# Designing a minibinder against Flexsi_1964

The target is Flexsi_1964, a bacterial protein of the UPF0109 family. Its binding site is a mostly helical surface where leucines and aromatic side chains lie among polar residues.

Target sequence: MDIVKYTEFLVSSLVDDPEMVKVEMFDEDENTKIIEVMVPENQMKYVIGKSGKNAHALRTLINAFAYIHKMNRVKINISAF

Starting binder, 69 residues: NDEEDELYVPSEDEIAVFRRLGERTGRLAEAGGDKRELIEITREIVEALRPVNPRVARLVEIFLEALEQ

Predicted structure:
């Protein structure tokens, strides 16, 4: 399972409409990748959580996965569409 | 805050736990499993992490709580 699919599955499990979750990965530079997580605006509260706690937990899980798979530094951006 | 919040480097024991999480989650996703099964997996991971790194266990527990809402 790659990191994009892993991220998609975790985030999709938090929202009402898993088919509306979109995850893509881009290079920021030679040593850093950005994972873009896009969810509908009305679902952002489930992904971010109160005071951002859910987003923090998600970033921790995804970064642990990246470390185990010996990936470069990964940044996670979460945005609405 | 601890400056390690953004740069998390797991110990060998934590790596073993997170590797199992990735494998079980992958099989669940491929089998078309549901959120209840992910909750069960996540709960087991929290308990496995608790004696190893209680701070990281709490972060995974936050994700578990979000799933349970």
């Amino acid at each position: 399972m790659d990191i994009v699919k892993y991220t998609e599955f975790l985030v999709s499990s938090l929202v009402d409409d898993p088919e509306m979750v979109k995850v893509e990965m881009f290079d920021e530079d030679e040593n850093t990748k950005i994972i873009e997580v896009m969810v509908p605006e009305n679902q952002m509260k489930y992904v971010i959580g109160k005071s951002g706690k859910n987003a923090h937990a998600l970033r921790t899980l995804i970064n642990a996965f990246a470390y185990i798979h010996k990936m470069n530094r990964v940044k996670i951006n979460i945005s609405a569409f | 805050n601890d400056e390690e919040d953004e740069l998390y480097v797991p110990s060998e024991d934590e790596i073993a736990v997170f590797r199992r999480l990735g494998e079980r989650t992958g099989r669940l996703a491929e089998a078309g499993g549901d959120k209840r099964e992910l909750i069960e997996i996540t709960r087991e991971i929290v308990e496995a992490l608790r004696p190893v790194n209680p701070r990281v266990a709490r972060l995974v527990e936050i994700f578990l709580e979000a799933l349970e809402q």

All structures and outcomes here come from computational prediction and assessment of the interface, not from measurement. Each variant is built on the best design so far, the incumbent, and compared with it. Edits always refer to the binder, and target residues are identified as such.

## Helix 2 and the preceding loop

What does F18M+L28M do in helix 2?

Prediction: Predicted affinity is much lower. In the incumbent, F18 rests against target A64 and I68, and L28 against target F9. The variant cannot be placed reliably on the target. Flexible methionines may fit these surfaces less well, though neither edit is isolated.

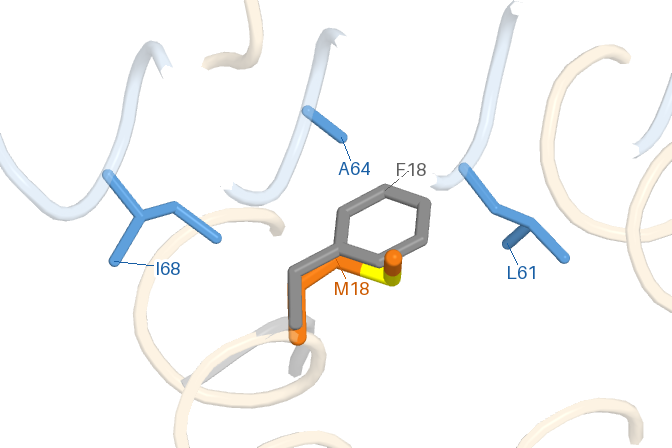
F18M near target L61, A64 and I68, with the old side chain gray, the new one orange and target residues blue. These views use one predicted model apiece and draw its polar contacts as dashes; some don't hold up in repeat predictions, and the text doesn't count them.

What if L28M is paired with a loop edit, as V9E+L28M?

Prediction: The variant has lower predicted affinity. E9 still meets target Y67, and M28 still meets target F9, so the contacts do not explain the drop.

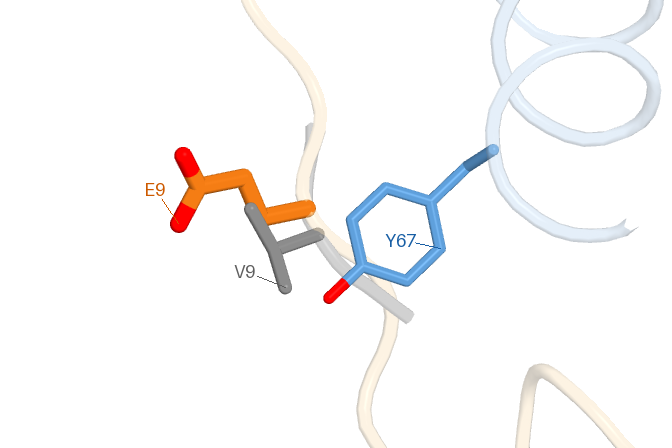
V9E beside target Y67.

## The nonpolar faces of helices 2, 3 and 4

How does helix 4 respond to F63M+L67T?

Prediction: Modelled affinity is far lower. The incumbent's F63 sits among target L10, L14, L58 and L61, while L67 touches target S13 and L14. No dependable binding arrangement emerges for the variant, perhaps because smaller side chains, one of them polar, cover this leucine cluster poorly.

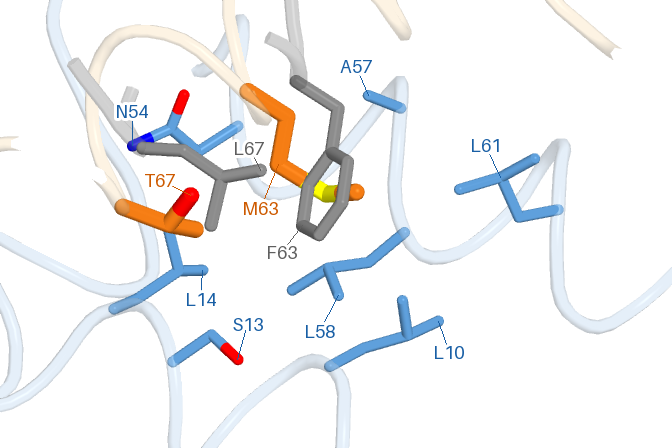
F63M+L67T with target L10, S13, L14, L58 and L61.

What follows from E6L+F18A?

Prediction: Affinity is predicted to be lower. In helix 1, E6 only grazes target N63, and L6 has no lasting partner. A18 keeps target A64 but trades target I68 for F65. Other contacts rearrange: binder L21 gains target L61, while T25 loses target Y6 and L59 loses target H56. Removing the ring may make the interface settle differently.

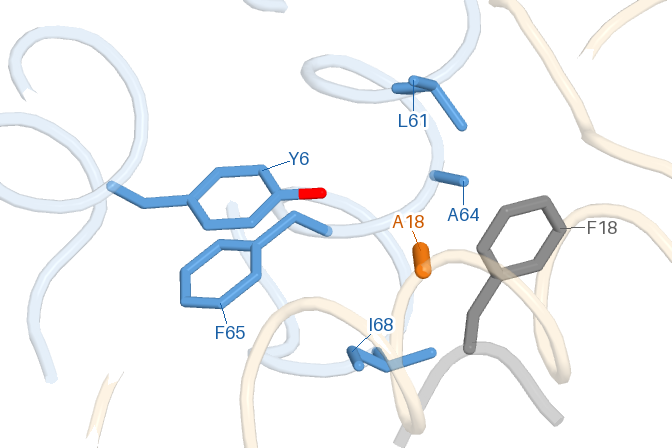
F18A with target A64, F65 and I68.

How does L38Q+F63L fare, in helices 3 and 4?

Prediction: It gives much lower predicted affinity. Polar glutamine replaces a leucine that leans on target F9, and the ring within the target's leucine cluster is removed again. Either could be costly, but the variant's placement is too uncertain to read new contacts.

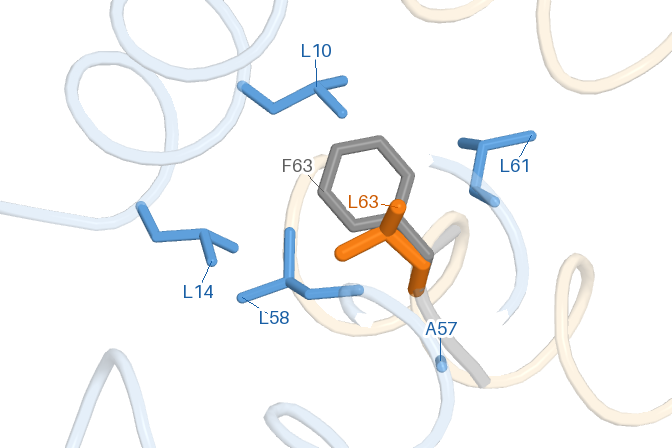
F63L among target L10, L14, L58 and L61.

What is the effect of A29I+L59Q, in helices 2 and 4?

Prediction: Predicted affinity is much higher, and this variant becomes the incumbent. I29 retains alanine's contact with target F9 and also reaches target M1. Q59 lies against target H56 and T60, as leucine does. Extra nonpolar surface at 29 may help, as may an amide beside polar neighbours at 59, but the credit cannot be divided.

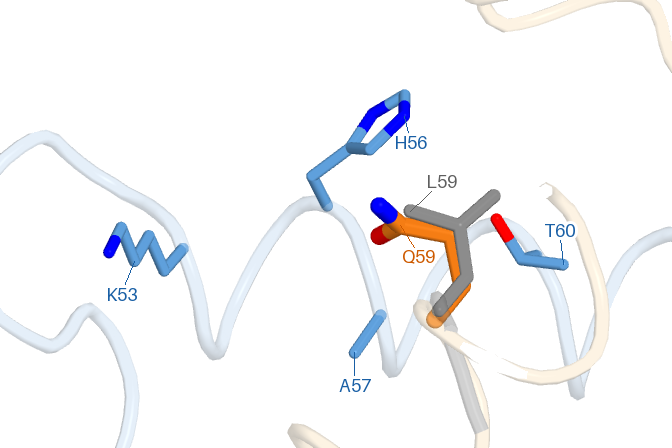
L59Q beside target K53, H56, A57 and T60.

What happens when G22M+A66I enlarges two small residues in those helices?

Prediction: Computed affinity is far lower. G22 and A66 scarcely reach the target, whereas M22 presses against target Y6, A64 and F65, and I66 against target L14 and N54. Binder Q59 also gains a hydrogen bond to the backbone of target A57. Added contacts need not help: the bulk may crowd closely fitting helices.

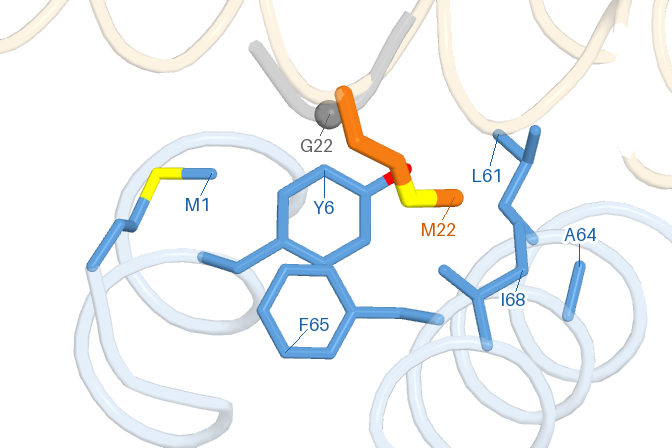
G22M with target Y6, A64 and F65.

Where does I15L+L67S lead?

Prediction: It leads to much lower predicted affinity. In helix 2, L15 preserves the contact with target Y67, but in helix 4, S67 keeps target S13 and loses target L14. The binder shifts, and its T25, L28 and I29 all leave target F9, which binder I39 now touches. L67 may help hold the helices in register.

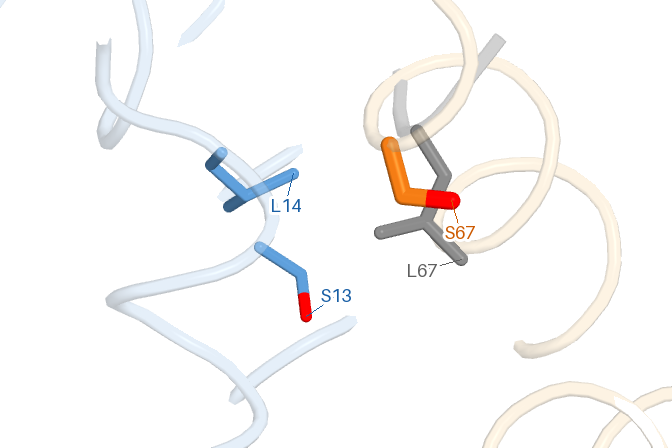
L67S beside target S13 and L14.

What do two amides do in I29Q+F63N?

Prediction: Expected affinity is far lower. The edits remove the isoleucine touching target M1 and F9 and the ring among the target's leucines, and no trustworthy complex results. Amides probably find too few hydrogen-bond partners there to repay the loss of water.

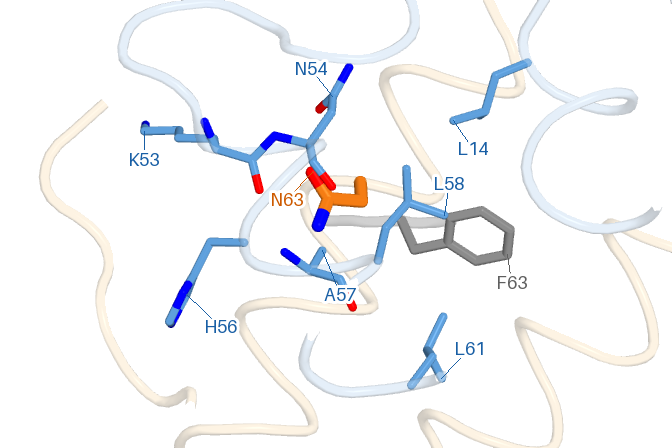
F63N, with the variant laid onto the incumbent's pose, near target L14, L58 and L61.

## The polar border and the leucine cluster

How does P10V+Q59Y compare with the incumbent?

Prediction: Its predicted affinity is lower. Y59 keeps target H56 and T60 and adds a hydrogen bond to that histidine. In the loop, V10 still touches target Y67, but binder V9 no longer does. Losing proline's rigidity may loosen the loop, or tyrosine may suit position 59 less well despite its new bond.

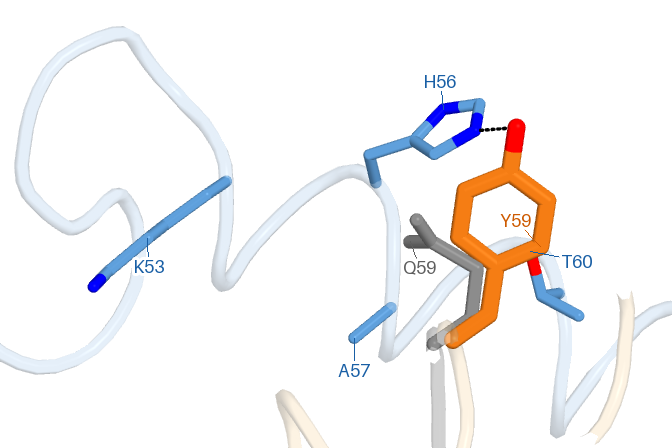
Q59Y beside target H56 and T60.

What comes of exchanging similar side chains in I29L+V60I?

Prediction: Modelled affinity is much lower. L29 keeps target M1 and F9, and I60 keeps target L61. Nearby, binder I62 loses target A57, and Q59 exchanges packing against target T60 for a hydrogen bond. Altered branching or bulk may disturb the fit, though these modest changes do not readily explain so large a drop.

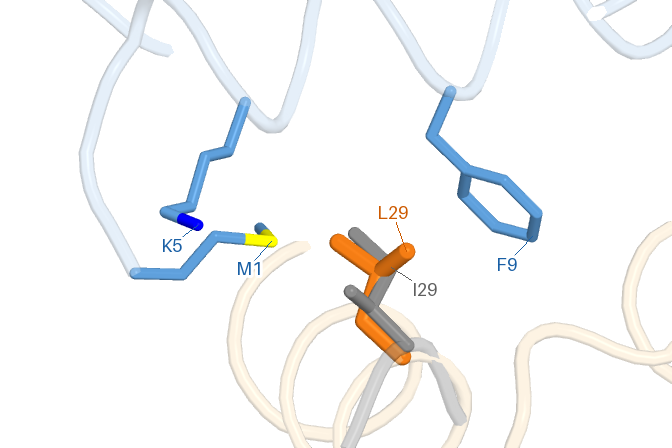
I29L with target M1, K5 and F9.

What does R19Q+F63Y change?

Prediction: Predicted affinity is about the same, and neither edit is kept. In helix 2, Q19 touches target I68 as arginine does. Y63 retains target L10, L14, L58 and L61, adding a hydrogen bond to the backbone of target L10. Set beside the methionine, leucine and asparagine variants, this suggests that position 63 needs an aromatic ring, although each carries a second edit.

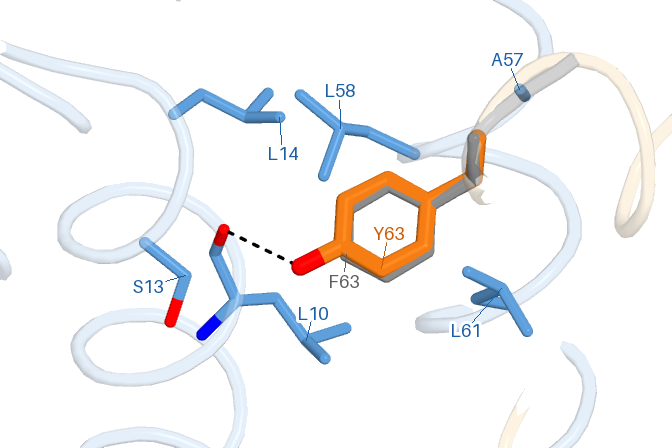
F63Y among target L10, L14, L58 and L61.

## The binder's N-terminal region and helix 2

How does E4R+V9S turn out?

Prediction: Computed affinity is essentially unchanged, and the incumbent stays. Position 4 in helix 1 makes no stable target contact with either charge. S9 gives up valine's contact with target Y67, which may be dispensable because binder P10 and I15 also meet that ring.

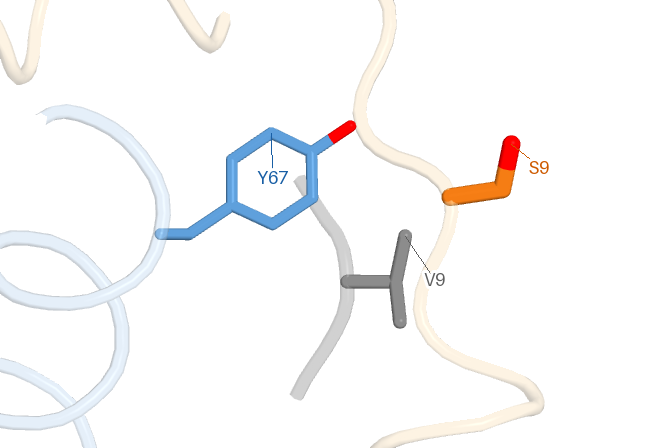
V9S near target Y67.

What is the result of F18W+A66I?

Prediction: Affinity is predicted to be far lower. W18 keeps target A64 and I68 and adds target L61, while I66 again presses on target L14 and N54. Meanwhile binder F63 loses target L58, and L67 loses target L14. The larger residues may displace their neighbours. A66I is a suspect in both variants carrying it, but is not tested alone.

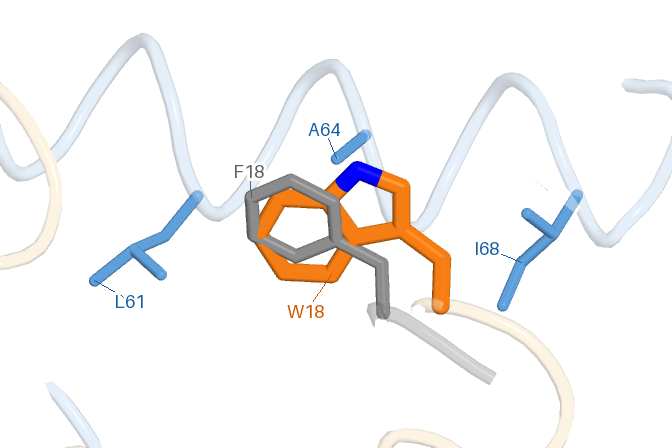
F18W with target L61, A64 and I68.

What does A16P+T25V do to helix 2?

Prediction: The variant has higher predicted affinity and becomes the incumbent. Position 16 has no lasting target contact before or after. V25 touches target Y6 and F9, as threonine does, and a methyl in place of a hydroxyl may suit those rings. In the loop, binder Y8 gains target T60 and P10 gains target A64, so proline might also contribute indirectly.

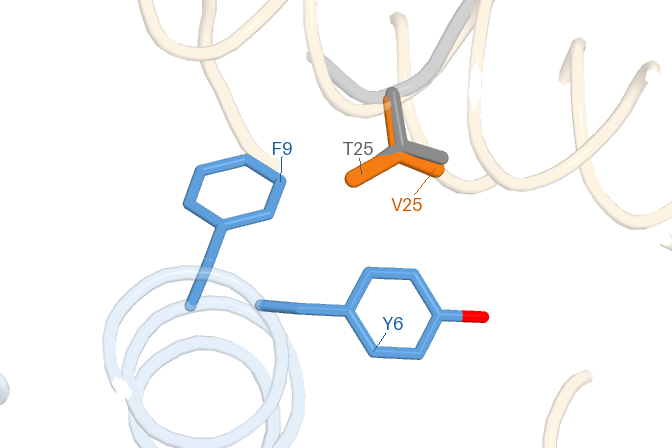
T25V beside target Y6 and F9.

How does the loop respond to L7V+Y8Q?

Prediction: Modelled affinity stays about level, and the edits are not carried forward. Position 7 switches from target R73 to target N63, and Q8 loses tyrosine's contacts with target T60 and A64. This stretch of loop appears tolerant of change.

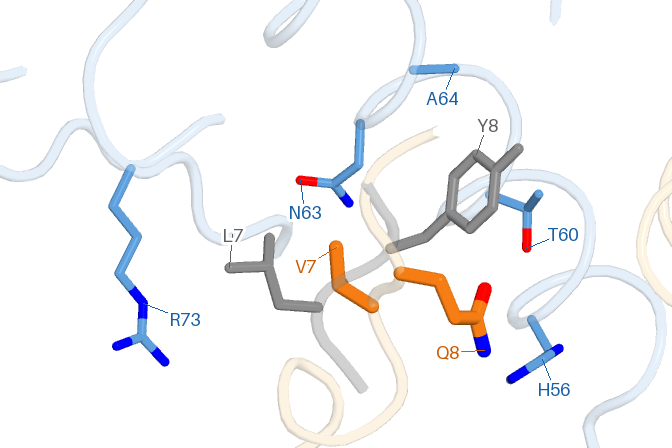
L7V+Y8Q with target T60, N63, A64 and R73.

## The whole interface

The best design combines A29I+L59Q with A16P+T25V, and its predicted affinity is much higher than the starting binder's.

Final sequence: NDEEDELYVPSEDEIPVFRRLGERVGRLIEAGGDKRELIEITREIVEALRPVNPRVARQVEIFLEALEQ

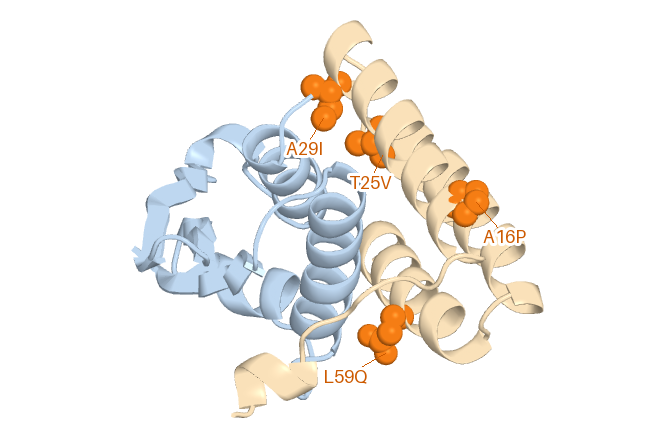
The final complex, with the target pale blue, the binder pale orange and side chains that differ from the start as orange spheres.

Because the edits come in pairs, preferences at single positions are inferences. In helix 4, the predictions favor an aromatic ring at binder position 63 within the target's leucine cluster, leucine at 67 against target L14, and glutamine at 59 beside target H56 and T60. Around target F9, they favor branched nonpolar binder residues: V25, L28, I29 and L38. Against target A64 and I68, they favor phenylalanine at 18 over smaller or larger replacements.

Binder positions 7 to 9 allow more freedom, though the variant with glutamate at 9 fares worse. The predictions argue against adding bulk at 22 and 66, placing polar residues at 29, 38 or 67, and giving up the ring at 63. They favor a close fit to the target's nonpolar patches over simply adding contacts.